# Side-chain edits in a minibinder against a bacterial DUF3830 family protein

The target was a bacterial DUF3830 family protein.

Target sequence: MNLKIELPDFEVTATLELYSERAPRVCQAIYDSLAVPLETRTQHACFDGHEIYCFLPEMAEPPPIENRTMRPRPGEVMFFHAAKNDFAVLDSDRLAPGQGPMFELALIYGEVDLRHLWEEGLHGSLVGRVTTNFAAFAEAAGRTLNEGATPLRISREIAEAPSLRMSDEGQDSEHRA

Starting binder sequence: MIEEVEIEVKNSQELIDILEEEFGFDPPKAKAIPDKDGRSVIVEFTNKDGNKYRVEARFLEKD

Backbone model:
């Protein structure tokens, strides 16, 4: 399963390859959530280094943590499911209005240090990597730190590989499984 | 007691600078609560002196 990542203001298009064998339930949930292309904006991380992130559409059945790591490498992608109160560091009832459960996709474009987040109990799934145009993607993502949020589009990418098809008769082996 | 503060910032770098310089921010004891549309973020933390803050940062539109 592949996703297309677009930063249209930077004229960048990249491919995200999902780790379907290592995080099968999370990857399927992400893929299912993108039945309609996601049109959103980047946010740049303030605490952990070279990361931009966004939020996926609400998932009715949040997946479990799979392929867990504290040390994503440049180009890798993390998924976080946060319940309503998981973001609160303090015992406070003044959370942002409308902040229900959140499903975050974090795109790592350089060195990061997630150990601080793990000390606070926030855990995530390693779900994929950027496989094309990573240098251009990383350059654009890095510019958002000082230039601010930019439009971000994420959609399903259909590959023409022999084992992956919608209606190609040569792909019937998947339908028998 | 949590001290609540609202600020406006141009970008994430300015937010980082303000948290560190004015509020004594030390990353290991903080969480960010982003708005889903990317227009603001709430940072809740205990600073190095033990004071508790909730800082709501609104991102200014680009010129």

All structures and outcomes described here were computational predictions, not measurements.

## K36I+R54F

In the starting design, which served as the first template, binder loop residue K36 lay against target M102, and strand residue R54 against the like-charged target R94. Predicted binding after K36I+R54F was essentially unchanged. I36 shifted to target F55 and F54 to target L90, while binder I2 and K31 lost contacts. Any relief of charge repulsion may have been offset by these losses.

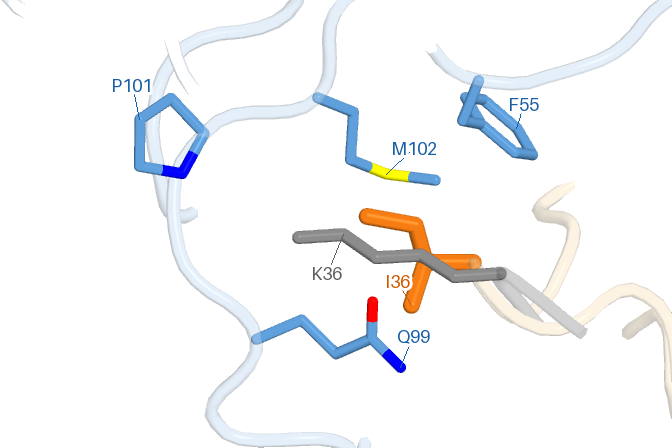
K36I near target F55, Q99, P101 and M102, with the old side chain in gray, the new one in orange and target residues in blue. These views use one predicted model apiece and draw its polar contacts as dashes; a bond that most other predictions lack is treated as absent in the text.

## K52W

Binder K52, on the fourth strand, rested on target L90. With K52W, modelled binding stayed level. Tryptophan met the same leucine and found no further partner, so its larger surface apparently added little.

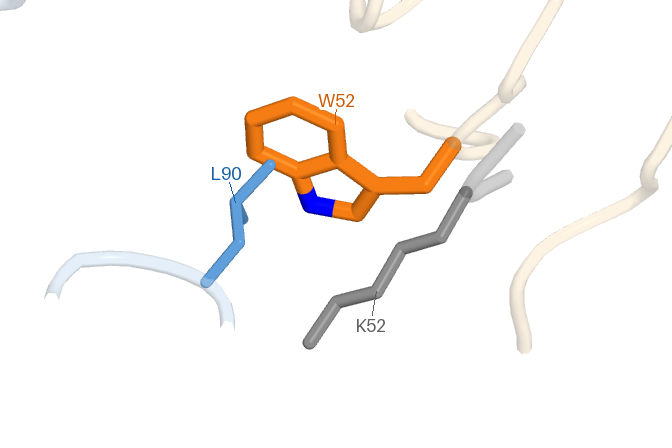
K52W beside target L90.

## N11F+E44R

Binder loop residue N11 hydrogen-bonded to the backbone of target N146, and strand residue E44 to that of target V89, beside L90. In the N11F+E44R design, the predicted association was far weaker than in the template. No reliable pose emerged. Phenylalanine cannot form a side-chain hydrogen bond and arginine reverses the charge, but neither edit could be singled out.

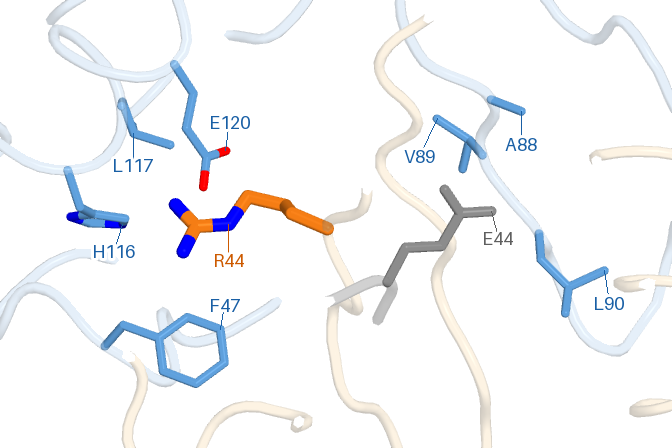
E44R among target F47, A88, V89, L90, H116, L117 and E120.

## I16F+A30F

Binder I16, in the helix, contacted target C46, while loop residue A30 only grazed target V89. Computed affinity after I16F+A30F was greatly reduced. The binder could not be placed with confidence, and crowding by either ring was only a possible explanation.

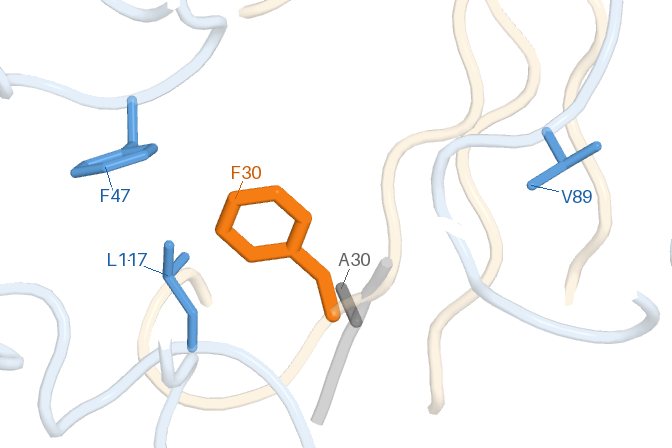
A30F near target F47, V89 and L117.

## Q13E

Binder Q13, early in the helix, lay against target L145 and N146 and shared a backbone-to-backbone hydrogen bond with L145. Predicted binding after Q13E was reduced, and the pose became uncertain. Glutamate has nearly the shape of glutamine, so its negative charge was the likely difficulty, perhaps because backbone carbonyls and target E147 lay nearby.

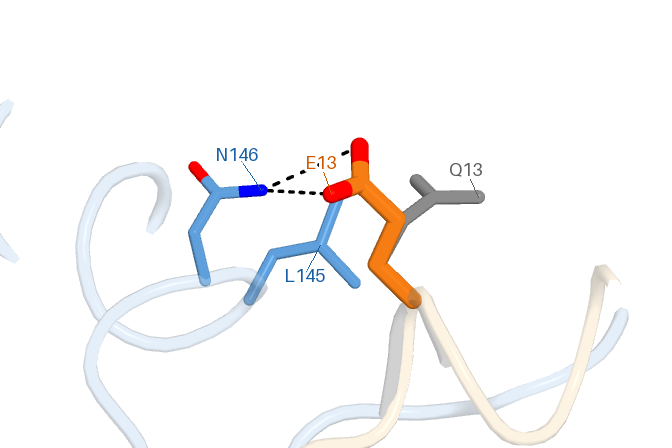
Q13E beside target L145 and N146.

## K31F+F45Y

Binder strand residue K31 hydrogen-bonded to the backbone of target D86 and lay along F87, A88 and V89; binder F45 only brushed target L90. With K31F+F45Y, modelled binding held steady. F31 gave up the hydrogen bond and met target F87, L90 and W118, while Y45 made no lasting contact. Binder I2 and K52 left L90, suggesting that packing had been redistributed without net gain.

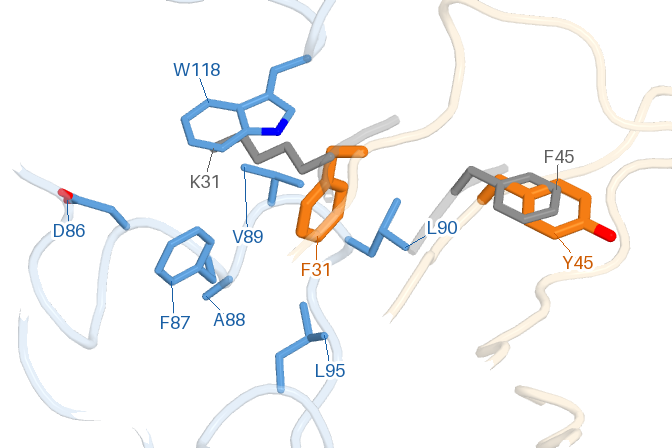
K31F+F45Y with target D86, F87, A88, V89, L90, L95 and W118.

## I16W+D35Q

Binder I16 sat against target C46, and loop residue D35 lightly touched target Q43, F55 and Q99. In the I16W+D35Q design, the predicted interaction was weaker than in the template. No dependable pose was found. Both aromatic replacements of I16 had now accompanied losses, consistent with limited room there, although neither was tested alone.

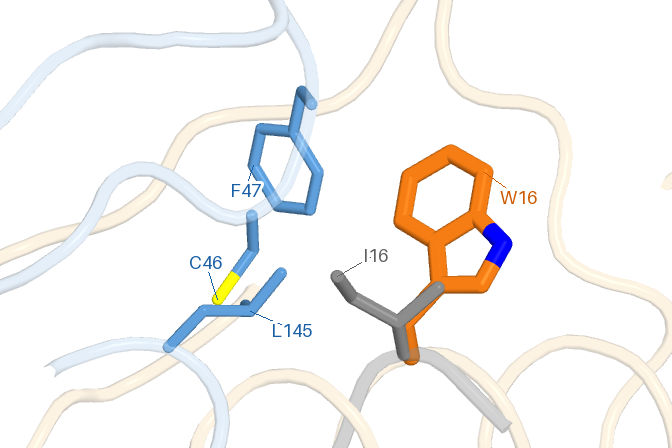
I16W, laid onto the earlier design's pose, near target C46, F47 and L145.

## E4A+A30R

Binder E4, on the first strand, formed a salt bridge with target R94, and binder A30 skirted target V89. Computed affinity after E4A+A30R was about the same. The salt bridge disappeared, and R30 only brushed target F47 and L117. Binder L19 gained contact with F47 as binder I2 and K31 lost contacts. The salt bridge thus seemed dispensable, or its loss was compensated.

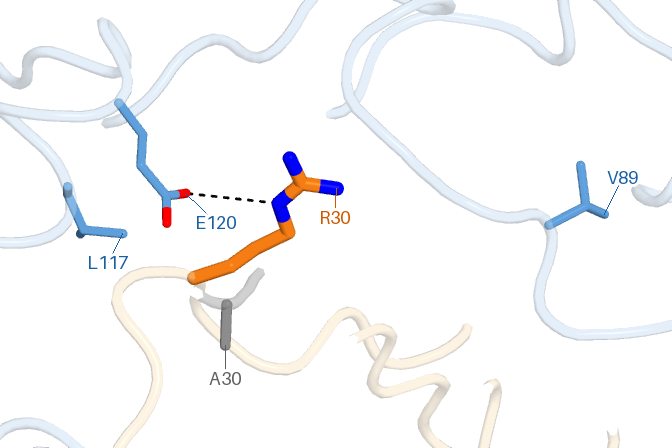
A30R near target V89, L117 and E120.

## N11H+S12V

Binder N11 hydrogen-bonded to the backbone of target N146, and binder S12, at the start of the helix, to that of target H44. Predicted binding after N11H+S12V was greatly improved, and this design became the template.

H11 kept the bond to N146 and extended its packing to target E147. V12 gave up serine's hydrogen bond but nestled against target H44, C46 and L145. Elsewhere, binder P34 gained target F87, and binder L15 eased away from C46. Valine plausibly filled a small, largely nonpolar recess while histidine added surface and retained polar bonding, though their shares of the gain were not separated.

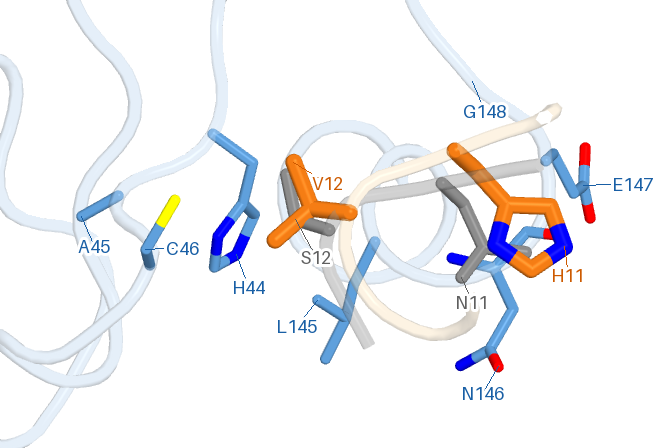
N11H+S12V with target H44, A45, C46, L145, N146, E147 and G148.

## P34E+K62E

Binder P34, on the second strand, lay against target Y53, F55 and F87, while K62, near the binder's C-terminus, grazed target E147 and G148. With P34E+K62E, modelled binding fell sharply. E34 hydrogen-bonded to Y53 and still met F55 but lost F87, and E62 had no stable contact. Placing a carboxylate among aromatic rings was probably costly, although repulsion between E62 and target E147 could also have contributed.

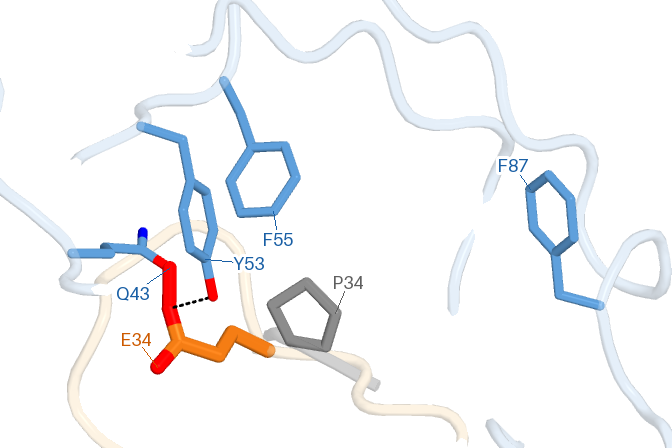
P34E among target Q43, Y53, F55 and F87.

## E56L

Binder E56, on the fourth strand, had no consistent contact with the target. In the E56L design, the predicted association was stronger than in the template. L56 settled against target L95, probably covering nonpolar surface that glutamate had left unused. Binder E4 also reached L95, binder I42 met target V89, and the backbone of binder K36 bonded to target Q99. This design became the template, carrying N11H+S12V+E56L.

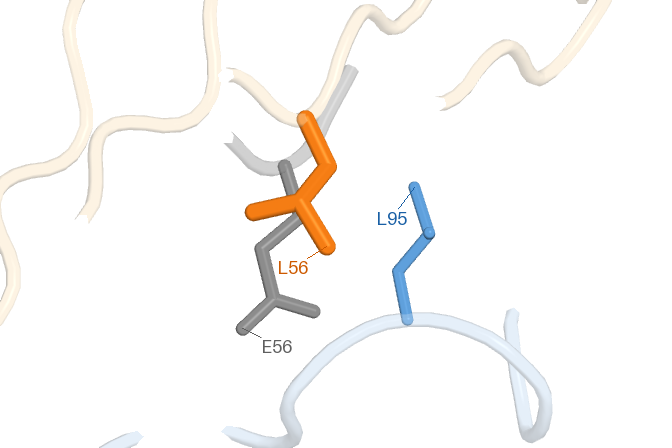
E56L beside target L95.

## K36T

Besides its backbone bond to target Q99, binder K36 hydrogen-bonded to the backbone of target P101 and lay against M102. Computed affinity after K36T was reduced. T36 exchanged these contacts for target F55, and binder R54 left target V89. Lysine's reach and amino group probably mattered in this template. Isoleucine had made a similar shift without net loss, but alongside R54F and in a template that lacked those hydrogen bonds.

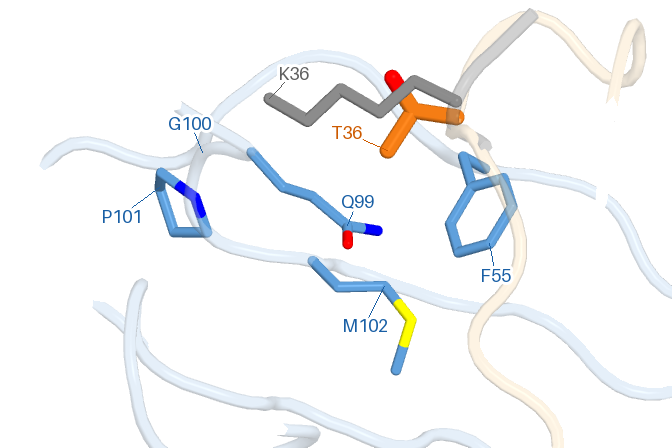
K36T near target F55, Q99, G100, P101 and M102.

## K10L

Binder loop residue K10 made only glancing contact with target G148. Predicted binding after K10L was essentially unchanged, and the template was retained. L10 remained just as peripheral, and binder K62 lost its bond to the backbone of target E147. Leucine apparently had no nonpolar surface within reach.

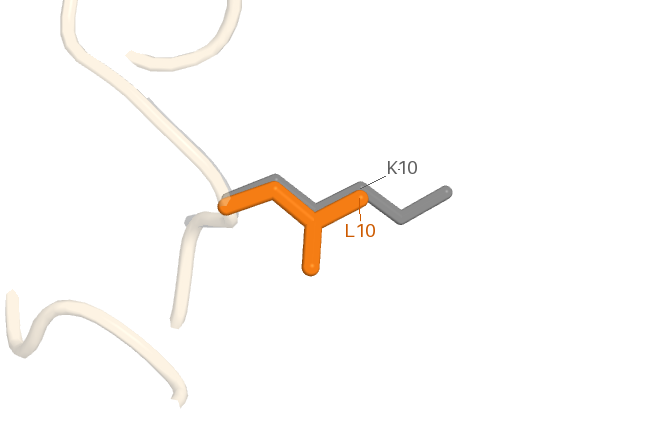
K10L, with no target residue close enough to be drawn.

## H11S+V41T

Binder H11 hydrogen-bonded to the backbones of target L145 and N146 and lay against both and E147; binder strand residue V41 contacted target C46. With H11S+V41T, modelled binding went down. S11 preserved the hydrogen bonds but packed only against N146, and T41 drew back from C46. Binder E4 and P34 also lost contacts. Reduced packing at either edited position could have explained the decline.

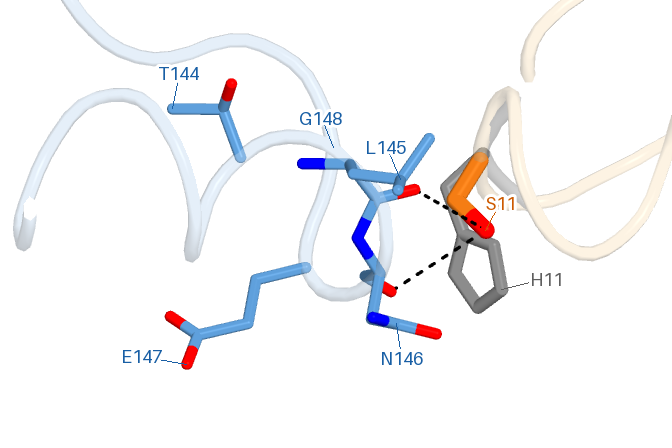
H11S beside target T144, L145, N146, E147 and G148.

## D35L

The backbone of binder D35 hydrogen-bonded to target Q43. In the D35L design, the predicted interaction was weaker than in the template. L35 touched target A96, but the bond to Q43 was lost, as was the contact of binder R54 with target V89. Since a side-chain edit had removed a backbone bond, aspartate may have helped to hold the loop in shape.

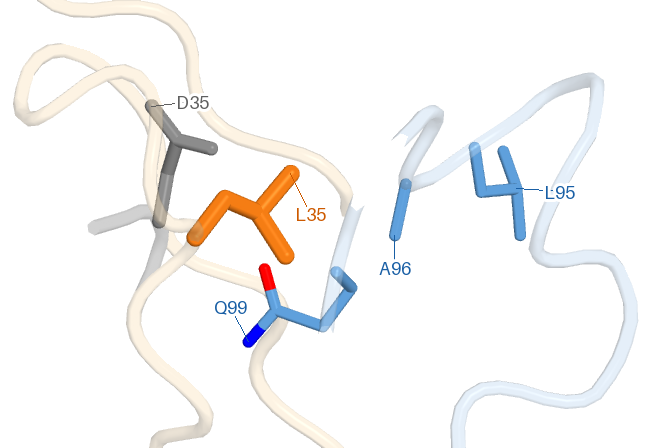
D35L near target L95, A96 and Q99.

## K10R+D35L

Binder K10 bordered target G148, and the backbone of binder D35 bonded to target Q43. Computed affinity after K10R+D35L was reduced. R10 stayed marginal, while L35 traded Q43 for target A96 and Q99. Binder A32 gained target C46, but binder P34 lost target F87, and binder K36 and K62 lost hydrogen bonds. D35L had been unfavorable alone and was the likelier cause.

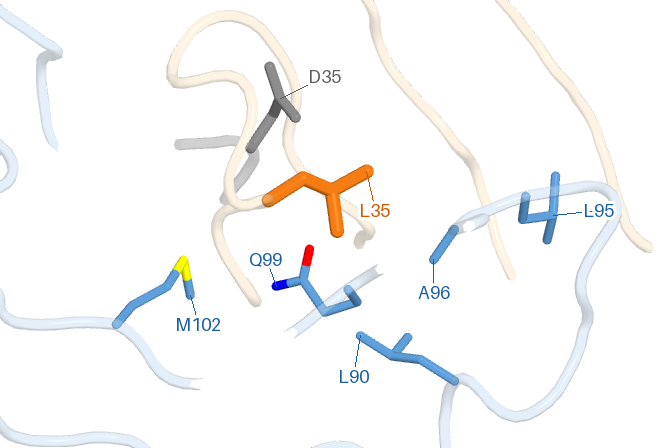
D35L near target L90, L95, A96, Q99 and M102.

## E44N

In this template, binder E44 only skimmed target V89. Predicted binding after E44N was reduced. N44 brushed target L90, which binder I33 now also met, but binder I42 and R54 left target V89 and binder E4 left target L95. The edited residue's own contacts did not explain the result; glutamate may have supported its neighbors in the sheet.

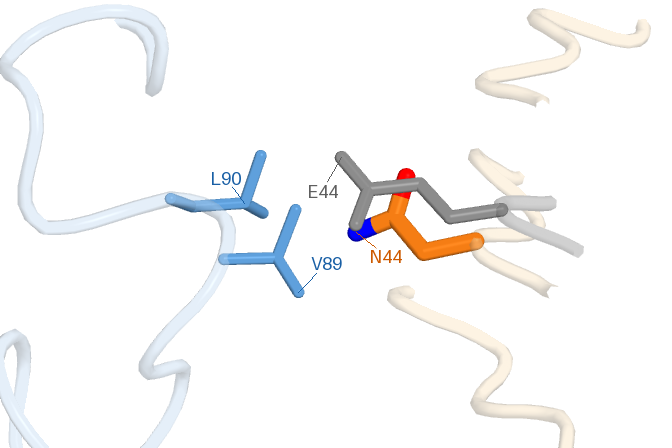
E44N beside target V89 and L90.

## V41T+E61D

Binder V41 rested on target C46, whereas E61, in the binder's tail, had no regular target partner. With V41T+E61D, modelled binding declined. Neither new residue held a contact, and binder I42 and R54 lost target V89, although binder K31 gained it. Binder R39 also approached the like-charged target R41. Both designs containing V41T had loosened the contact with C46, suggesting that a hydroxyl served less well than a methyl there, though the edit was never isolated.

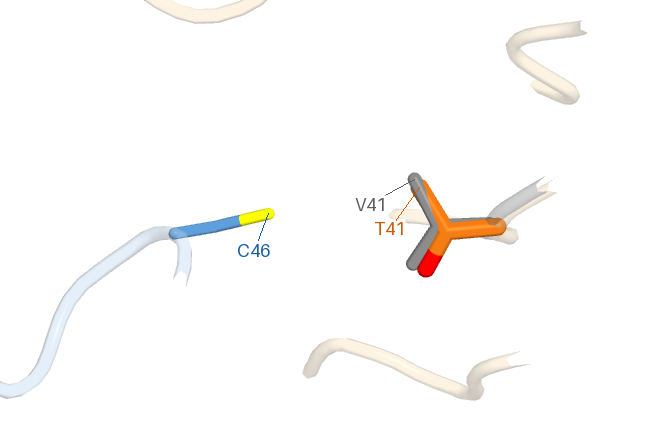
V41T beside target C46.

## L15P

Binder L15, within the helix, lay at the margin of target C46. In the L15P design, the predicted association was far weaker than in the template, and no trustworthy pose remained. Proline lacks the backbone NH that helices use for hydrogen bonding, so it may have distorted the segment presenting binder V12 and Q13. The loss of leucine's packing within the binder could also have mattered.

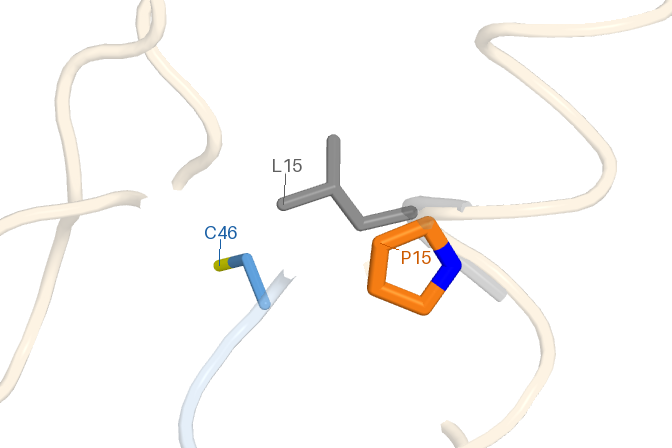
L15P, laid onto the earlier design's pose, near target C46.

## What the target favored

The best design carried N11H+S12V+E56L. Its interface was modelled with confidence, and it was predicted to bind far better than the starting design.

Final binder sequence: MIEEVEIEVKHVQELIDILEEEFGFDPPKAKAIPDKDGRSVIVEFTNKDGNKYRVLARFLEKD

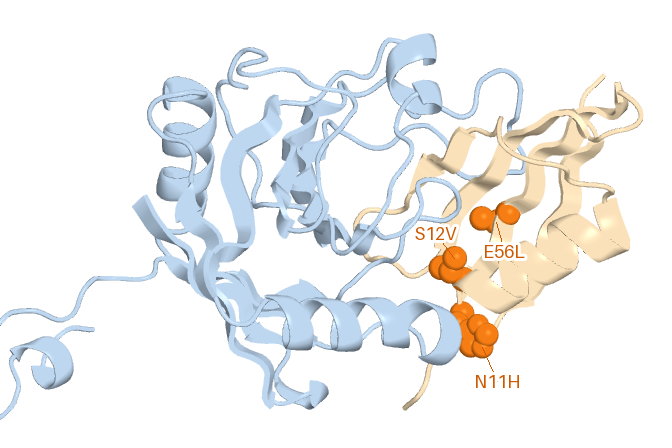
The final complex, with the target in pale blue, the binder in pale orange and the side chains that differ from the start as orange spheres.

At the start of the binder's helix, the predictions favored a compact nonpolar residue, V12, against target H44, C46 and L145. Beside it they favored H11, which could both pack and hydrogen-bond along target L145 to E147, and neutral Q13 over glutamate. Binder V41 also covered target C46, while binder L19, F25, A30, A32 and V43 formed a nonpolar surround for target F47.

Along the binder's strands and loops, the predictions favored nonpolar P34 against target Y53, F55 and F87, aspartate at position 35, a long lysine at 36 reaching target P101 and M102, and glutamate at 44. Leucine at 56, against target L95, gave the only gain traced to a single edit. Binder E4 and E6 formed salt bridges with target R94, although an earlier design had tolerated losing the E4 bridge.

The predictions argued against proline at binder position 15 and against Q13E, D35L, K36T and E44N. Aromatic residues at 16, threonine at 41 and glutamate at 34 also appeared unfavorable, but were tested only alongside other edits. Hydrophobic replacements at 10 and 52 brought no predicted benefit, so nonpolar surface seemed to help only where it met new, complementary target surface and left neighboring contacts largely intact.